The target is a gamma-glutamylcyclotransferase from Alphaproteobacteria, possibly a single domain of the protein.

Target sequence: MKTYFAYGTLIGTEAMRELAPSAQPVGAMRLEGYELDFAATSREGTGGCWLRPAEGGEVWGMQYQMTDADRESMDAAAGIPERLWVNIPVTLTDLHGNRVETTTYTIPDNPPPHRPTPDYTDKIRNGLATAAGIPADYAASTNRRLDALHGKG

Starting minibinder sequence: SSEEEEYEKLLERFKKRMEKLVKEAEEKLEEGKKSGTADKEEIKELEARYQSFYRIYILFEENGFEELQLF

Modelled complex:
């Protein structure tokens, strides 16, 4: 069994299980020292979520547990060998204040900005709306930022 | 342009790697079945691995390999 912290399009269990059917939610968790942001991978015009280092920042998401096979296929899909995304170790804080070691994906090498489509960010919104334990004000603040990205703010 | 050529090379490498992973998982499963040396639990693990890579490959094939927006 392997764990993965989902903070973007895969926060929602339905979305996560499309990629990793064995995935089970462990619980909502907080990652300190980062902000959710959007960047291009190694090529302009393609991109997605990344973790921008930010003093005092925080990112909420869902910790998942899954089989080794599902984790390996997910890593393949993330383009880890091509360095489209990379695995990084992170320390999370759970709802009881306990620290949890896991891994997640980010885009490496201080990537340039990328504006995601509304279809892409709808997955994030749906995940935030359905994931138990994500704070309501985090979801509201994130949705306001997504609105601004799409010119609705 | 050279940016479009580099992007196409990256996509081709990514697609070929995904195809290779599915093919290798399938071959290991079939070898385990044919050889008779793998027990029932090993066959279940090989099947699970094949299905994991196959599912991801089909997802990309149905939605287009040029979309690298899983995360």
């Amino acid at each position: 069994m392997k764990t993965y912290f989902a903070y973007g399009t895969l926060i929602g269990t339905e979305a996560m299980r499309e990629l990793a059917p064995s995935a089970q939610p462990v619980g909502a968790m907080r990652l300190e020292g980062y902000e959710l942001d959007f960047a291009a991978t190694s090529r302009e015009g393609t991109g997605g979520c990344w973790l921008r280092p930010a003093e005092g920042g925080e990112v909420w998401g869902m910790q998942y547990q899954m089989t080794d096979a599902d984790r390996e296929s997910m890593d393949a899909a993330a383009g880890i060998p091509e360095r489209l995304w990379v695995n990084i170790p992170v320390t999370l804080t759970d709802l009881h204040g306990n620290r949890v070691e896991t891994t997640t994906y980010t885009i490496p090498d201080n990537p340039p900005p990328h504006r995601p489509t509304p279809d892409y960010t709808d997955k994030i919104r749906n995940g935030l709306a359905t994931a138990a334990g994500i704070p309501a004000d985090y979801a509201a603040s994130t949705n306001r930022r997504l609105d601004a990205l799409h010119g609705k703010g | 342009s050279s940016e479009e050529e580099e992007y196409e090379k990256l996509l081709e490498r990514f697609k070929k790697r995904m195809e290779k992973l599915v093919k290798e998982a399938e071959e290991k499963l079939e070898e385990g079945k044919k050889s008779g040396t793998a027990d029932k639990e090993e066959i279940k693990e090989l099947e699970a691995r094949y299905q994991s890579f196959y599912r991801i490959y089909i997802l990309f094939e149905e939605n287009g390999f040029e979309e690298l927006q899983l995360f």

All structures, and the effect of every sequence change, are computational predictions rather than measurements.

Trial 1 makes the replacements E4R and F65W in the starting binder, and the pair comes out ahead in the prediction. Binder position 4, in helix 1, has no lasting contact with the target as either Glu or Arg. In the loop after helix 2, Trp65 only grazes target Arg43, where Phe65 had no regular partner. These contacts do little to explain the gain. The variant becomes the template, the best design so far, on which further replacements are made.

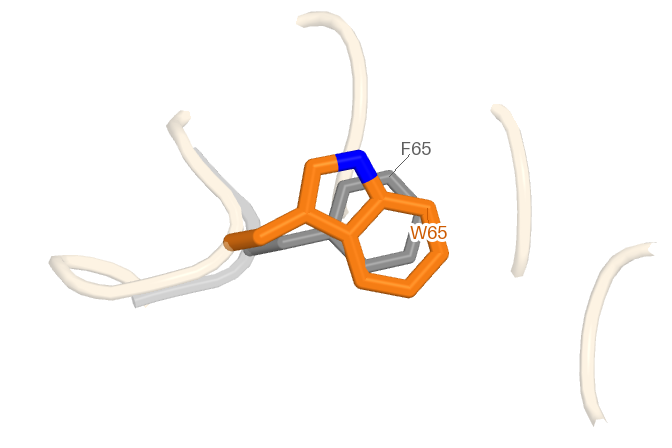
F65W is shown with the old side chain in gray and the new one in orange; target residues, blue in the close-ups, are too distant to be drawn here. The close-ups each come from a single predicted structure, whose polar contacts are dashed; the description keeps to bonds found in a majority of the models.

Trial 2 combines R55K and F71I and is strongly disfavored by the calculation, so the template stays. The binder's terminal Phe71 sits among target Leu10, Leu19, Met74, Ala77, Ala78, Trp85 and Tyr105, a largely hydrophobic pocket, and forms a backbone hydrogen bond with target Cys49. The shorter Ile keeps Ala78, Trp85 and Tyr105 but loses the rest. In helix 2, Lys55 lies against target Glu18 and Pro21 without the salt bridge that Arg55 makes to target Asp70. Either loss could contribute.

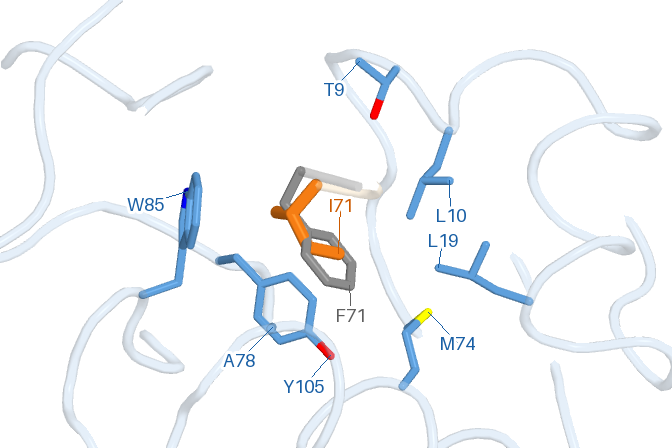
F71I is shown with target Thr9, Leu10, Leu19, Met74, Ala78, Trp85 and Tyr105.

With R13D, F14L, R17K and F71L, trial 3 falls far behind the template and is dropped. The variant has no reliable predicted placement, so only the old contacts can be read. In helix 1, Phe14 covers target Ala77, Gly79 and Glu82, while Arg17 pairs with Glu82 and hydrogen bonds to the backbone of target Ala76. Asp13 would bring a negative charge near Glu82. Disturbing this patch together with the terminal pocket is plausibly too much.

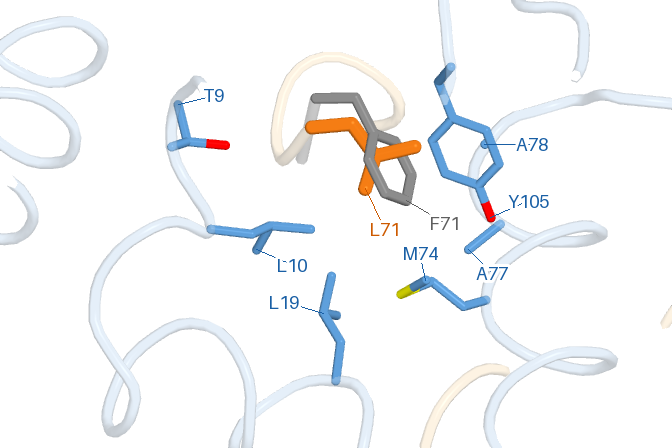
F71L is shown with target Thr9, Leu10, Leu19, Met74, Ala77, Ala78 and Tyr105.

Trial 4 introduces Y7N, I56L, Q69E and F71M, and the prediction is about level with the template, which is retained. Binder Met71 reaches less of the pocket than Phe, and Leu56 has the same partners as Ile. Meanwhile, binder Asn7 hydrogen bonds to target Glu44, and binder Glu69 to target His114 and the Gly47 backbone. These polar contacts may offset the lost packing; in any case, Phe71 is not indispensable in this combination.

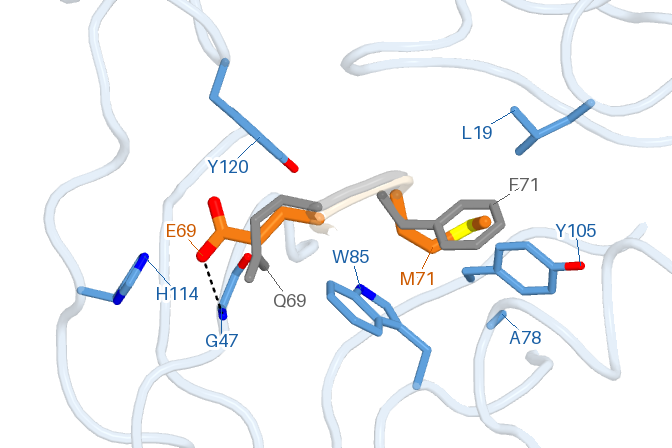
F71M and Q69E are shown with target Leu19, Gly47, Ala78, Trp85, Tyr105, His114 and Tyr120.

The calculation heavily disfavors trial 5, comprising E3M, L10V, A48S and L70E. Binder Leu70 rests on target Leu19 and makes a backbone hydrogen bond to target Thr9. Glu70 gives up both for a salt bridge to target Lys123, and neighboring binder Gln69 loses target Tyr120. Binder Val10 meets target Arg43, while Met3 and Ser48 make only glancing contacts. The rearranged tail is a likely cause, though it is not tested separately. None of the four is kept.

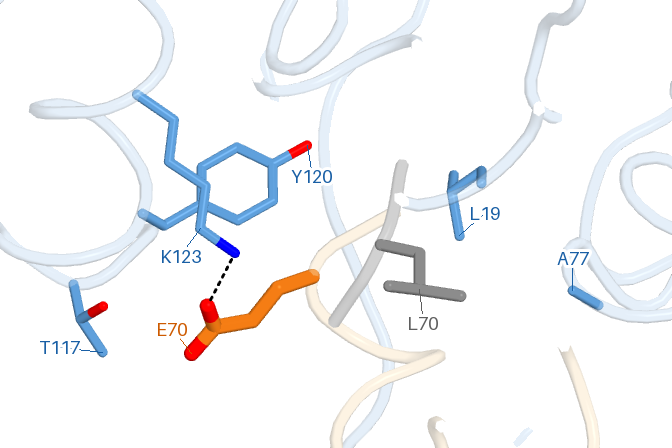
L70E is shown with target Leu19, Ala77, Thr117, Tyr120 and Lys123.

Trial 6 tests Y7S alone, which is favored by the calculation. In helix 1, Tyr7 lies against Arg43 and Glu44 of a target loop. Ser7 stays against Glu44 and adds a hydrogen bond to its backbone, while binder Gln69 gains one to the backbone of target Gly45. A small polar side chain appears to suit the exposed main chain of this loop. Ser7 enters the template.

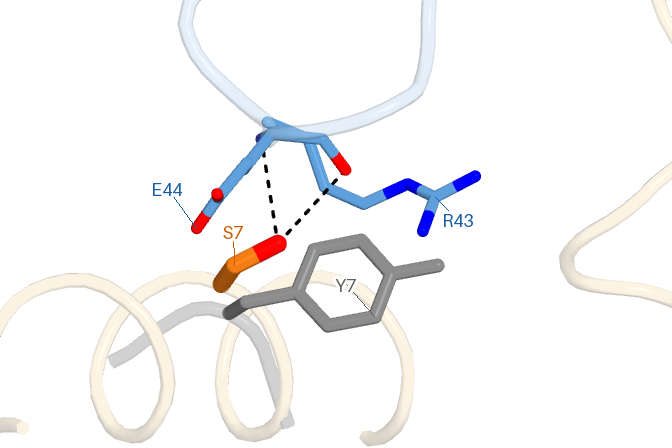
Y7S is shown with target Arg43 and Glu44.

In trial 7, K28A, S52G, Y54L and Q69N together come out ahead, and all four join the template. Binder positions 28 and 54 have no persistent target contact before or after. Gly52 gives up the serine's contacts with target Ala69 and Asp70. Asn69 remains on target Tyr120 but lacks the glutamine's hydrogen bonds to the Gly45 and Gly47 backbone. In exchange, binder Leu10 gains target Glu82 and Leu84, and binder Arg49 packs against target Glu72. The helices may seat better overall, but no single replacement can be credited.

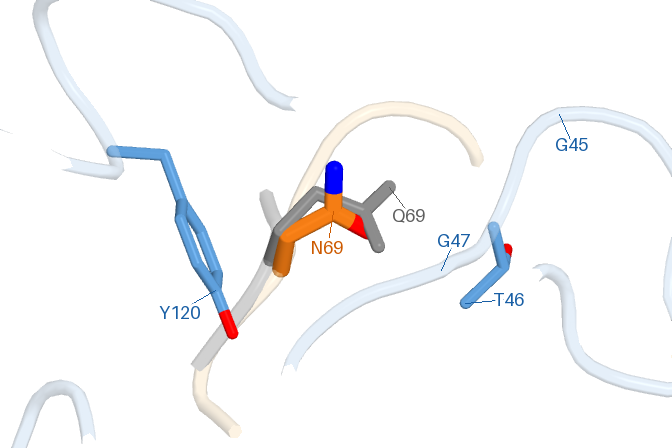
Q69N is shown with target Gly45, Thr46, Gly47 and Tyr120.

E3K and F60Y, in trial 8, leave the prediction essentially unchanged and are not adopted. Binder position 3 only brushes target Glu44 with either charge. In helix 2, Tyr60 preserves the ring's contact with target Ala77 and adds a hydrogen bond to its backbone, while binder Phe71 loses its bond to target Cys49.

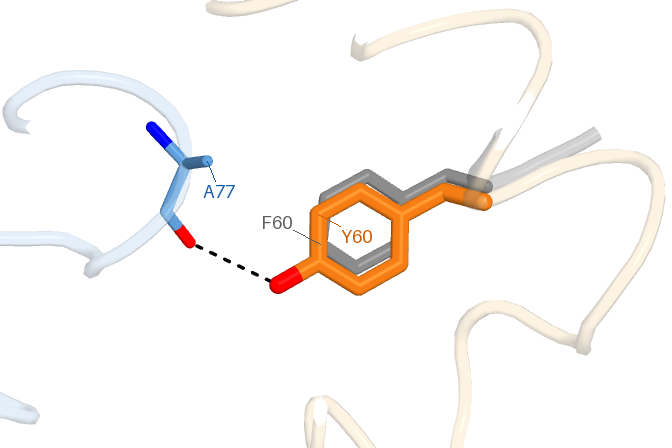
F60Y is shown with target Ala77.

Trial 9 carries R4E, L11A, R55E and E66Y and comes out behind, leaving the template in place. Binder Arg55 bridges to target Asp70, hydrogen bonds to the Leu19 backbone and lies on Pro21. Glu55 keeps none of this, as expected of an acid facing an acid. Binder Tyr66 loses a backbone hydrogen bond to target Arg43, although Ala11 still touches that residue, and Glu4 is out of contact. With trial 2, this suggests a preference for Arg55, though neither trial isolates it.

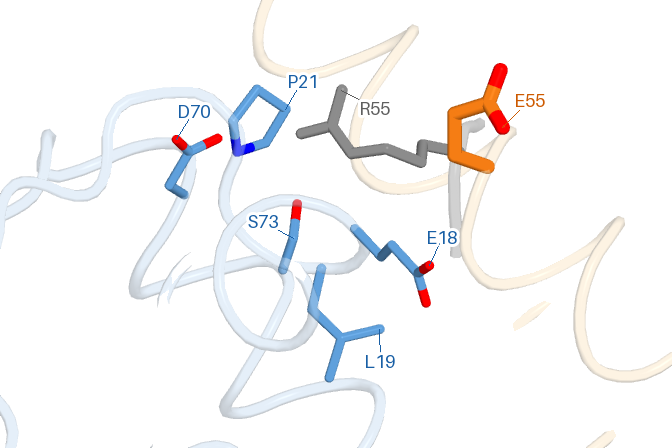
R55E is shown with target Glu18, Leu19, Pro21, Asp70 and Ser73.

Trial 10 pairs R17M with G52D, is disfavored by a wide margin and is discarded. Binder Met17 still lies on target Pro81 and Glu82 but cannot supply the arginine's salt bridge or its hydrogen bond to target Ala76. Binder Asp52 hydrogen bonds to the backbone of target Asp70, yet brings two negative charges close together. Binder Leu10 and Phe53 also lose packing. Repulsion and the lost polar contacts are both plausible causes.

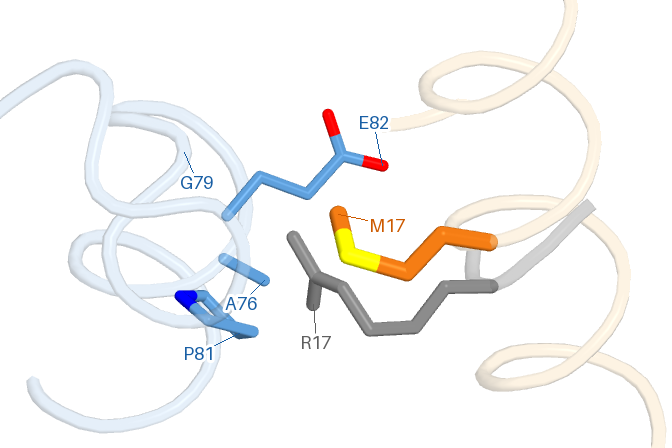
R17M is shown with target Ala76, Gly79, Pro81 and Glu82.

The prediction hardly moves for I56V and E67K in trial 11, and the template stands. In helix 2, Val56 touches target Ser73 and Ala77 just as Ile does, so the extra carbon seems unnecessary. Binder loop position 67 has no stable partner with either charge. Binder Glu66 loses its backbone bond to target Arg43 at no evident cost.

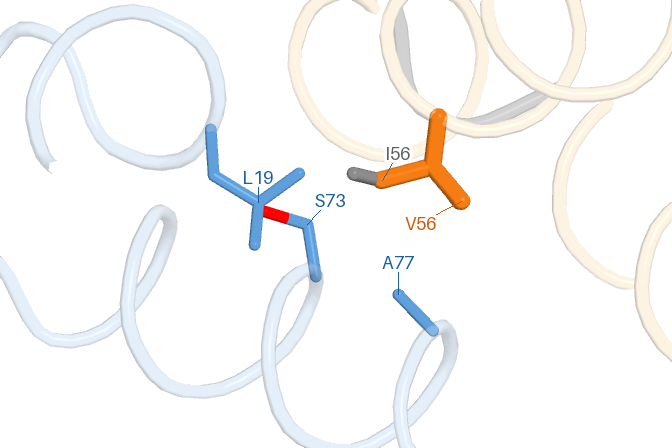
I56V is shown with target Leu19, Ser73 and Ala77.

Trial 12, with S7Y, E45K, G52A and F60M, comes out far behind and is set aside. Binder Tyr7 only skims target Glu44, losing the serine's hydrogen bond, and binder Leu11 and Glu66 leave target Arg43. Binder Phe71 also loses its bond to target Cys49. In helix 2, Ala52 touches target Ala69, Met60 keeps target Ala77, and Lys45 makes no regular contact. The binder appears to shift, but which replacement drives this is unresolved.

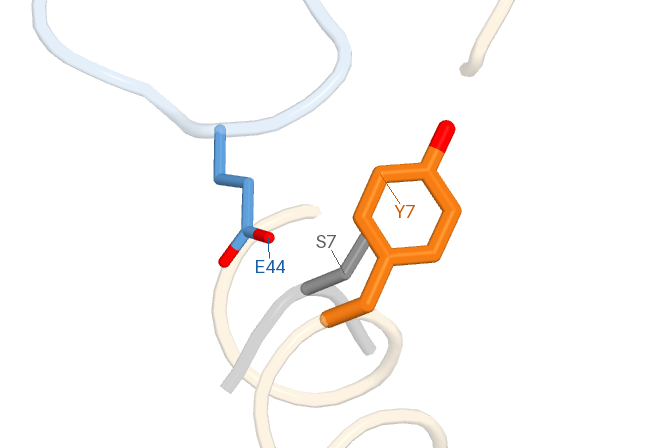
S7Y is shown with target Glu44, with the old binder superimposed on the new pose.

F53Y and L59F make up trial 13, which the calculation disfavors; neither is carried forward. Both positions lie in helix 2. Tyr53 keeps target Ser73 and Ala76 but loses Glu72, and Phe59 fails to retain the leucine's contact with target Glu18. Binder Leu70 also comes away from target Leu19. The larger side chains apparently fit less well here.

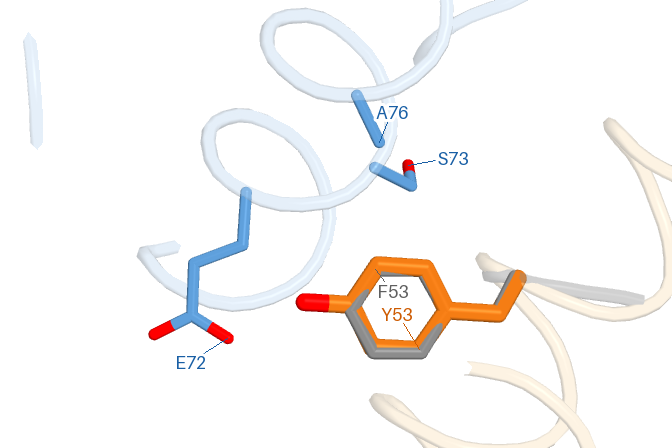
F53Y is shown with target Glu72, Ser73 and Ala76.

Trial 14 applies S7Y, I56V, L59M and F60R and finishes roughly even with the template, which is kept. Binder Tyr7 now lies along target Ser42, Glu44 and Gly45, while several binder contacts with target Arg43 disappear. Flexible Met59 reaches target Glu18 and Leu19, Val56 keeps its partners, and Arg60 hydrogen bonds to the backbone of target Ala77. Gains may balance losses, and Tyr7 alone is unlikely to explain the large drop in trial 12.

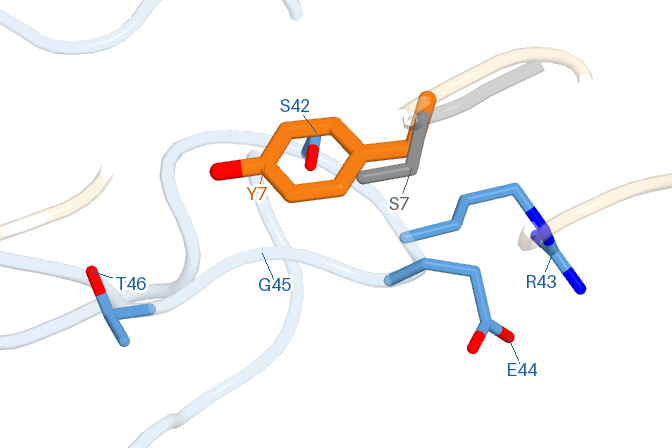
S7Y is shown with target Ser42, Arg43, Glu44, Gly45 and Thr46.

Trial 15 brings R17T, A38L, I56V and E66D, which are neither favored nor disfavored overall, so the template is unchanged. Binder Thr17 lacks the salt bridge but still hydrogen bonds to target Glu82. Binder Leu38 has no steady partner, Val56 packs as before, and Asp66 only grazes target Arg43 and Gly45. The salt bridge is thus dispensable here, suggesting that the drop in trial 10 reflects Asp52 or the absence of any polar bond from position 17.

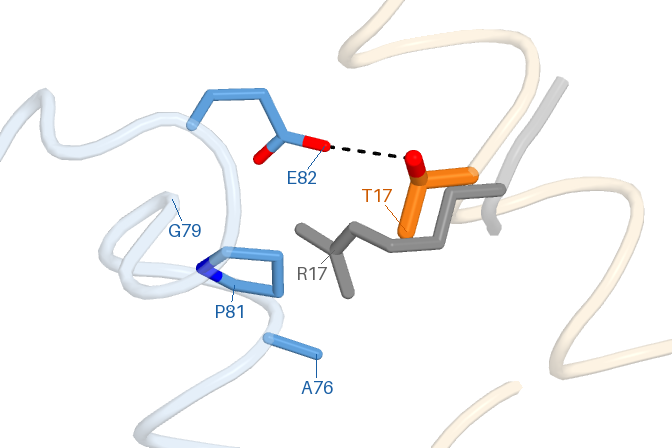
R17T is shown with target Ala76, Gly79, Pro81 and Glu82.

In trial 16, R4Y, S7R, F53N and F60Y put the design far behind, and it is not retained. Binder Arg7 gains a salt bridge to target Glu44 but loses the serine's bond to its backbone and the contact with Arg43. Binder Asn53 hydrogen bonds to target Ser73, giving up the ring's packing across Glu72, Ser73 and Ala76. Tyr4 is out of contact, and Tyr60 behaves as in trial 8. The new polar bonds seem a poor exchange for the lost packing.

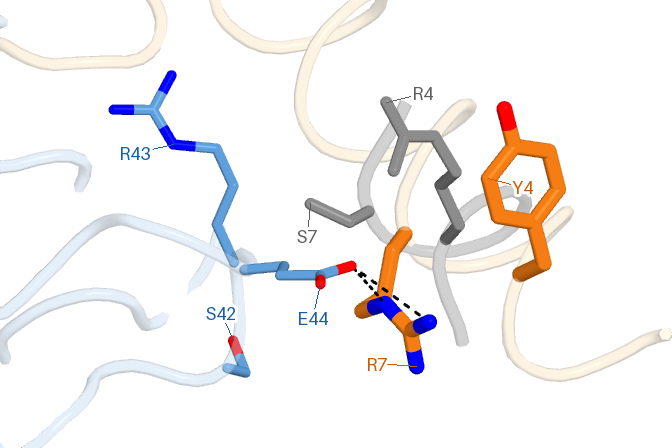
S7R and R4Y are shown with target Ser42, Arg43 and Glu44.

Trial 17 makes F60Y by itself, with no appreciable change in the prediction. Binder Tyr60 again rests on target Ala77 and hydrogen bonds to its backbone. The bond may merely repay the cost of taking the hydroxyl out of water. The template keeps Phe60, and the drop in trial 16 probably arises from the other replacements.

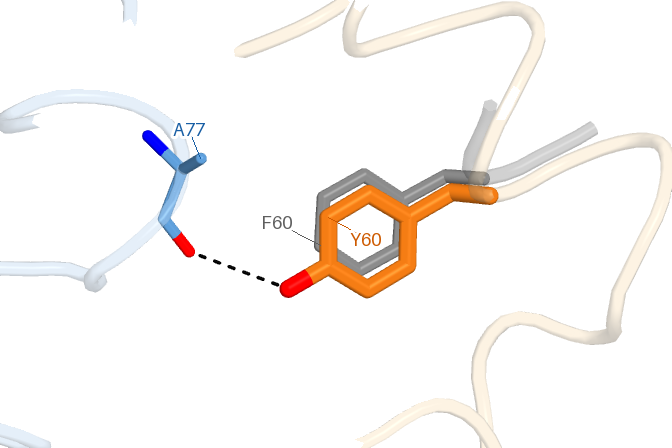
F60Y is shown with target Ala77.

The best design overall is that of trial 7, carrying E4R, Y7S, K28A, S52G, Y54L, F65W and Q69N. It comes out far ahead of the starting binder, with a confidently predicted interface.

Final sequence: SSEREESEKLLERFKKRMEKLVKEAEEALEEGKKSGTADKEEIKELEARYQGFLRIYILFEENGWEELNLF

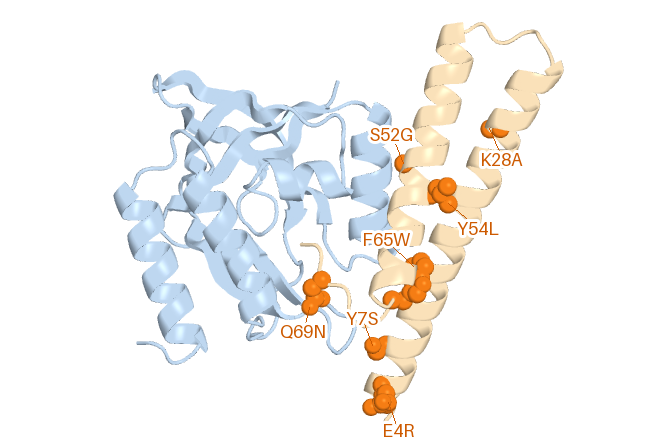
The final complex is shown with the target in pale blue, the binder in pale orange and the side chains that differ from the start as orange spheres.

The predictions favor a binder that lays nonpolar side chains along the target helix from Glu72 to Ala77 and anchors its tail in the nearby pocket. Binder Phe14, Met18, Phe53, Ile56 and Phe60 cover the helix, with Val tolerated at 56 and Tyr at 60. Leu70 rests on target Leu19, and Phe71 reaches Trp85 and Tyr105; Met71 holds level in one combination, whereas Ile and Leu appear only in strongly disfavored designs.

Around this core, the calculation favors a small hydrogen-bonding residue, Ser, at binder position 7 beside target Glu44, the only gain traced to a single replacement. Binder Leu10 and Leu11 lie against target Arg43. The acidic rim is met by binder Arg55 at target Asp70, Arg49 at Glu72, and Arg17 at Glu82, where Thr also appears acceptable. On the evidence of combined replacements, the predictions argue against acids at binder positions 52, 55 and 70, against replacing Phe53 with a more polar residue, and against trading established packing for a new salt bridge or hydrogen bond.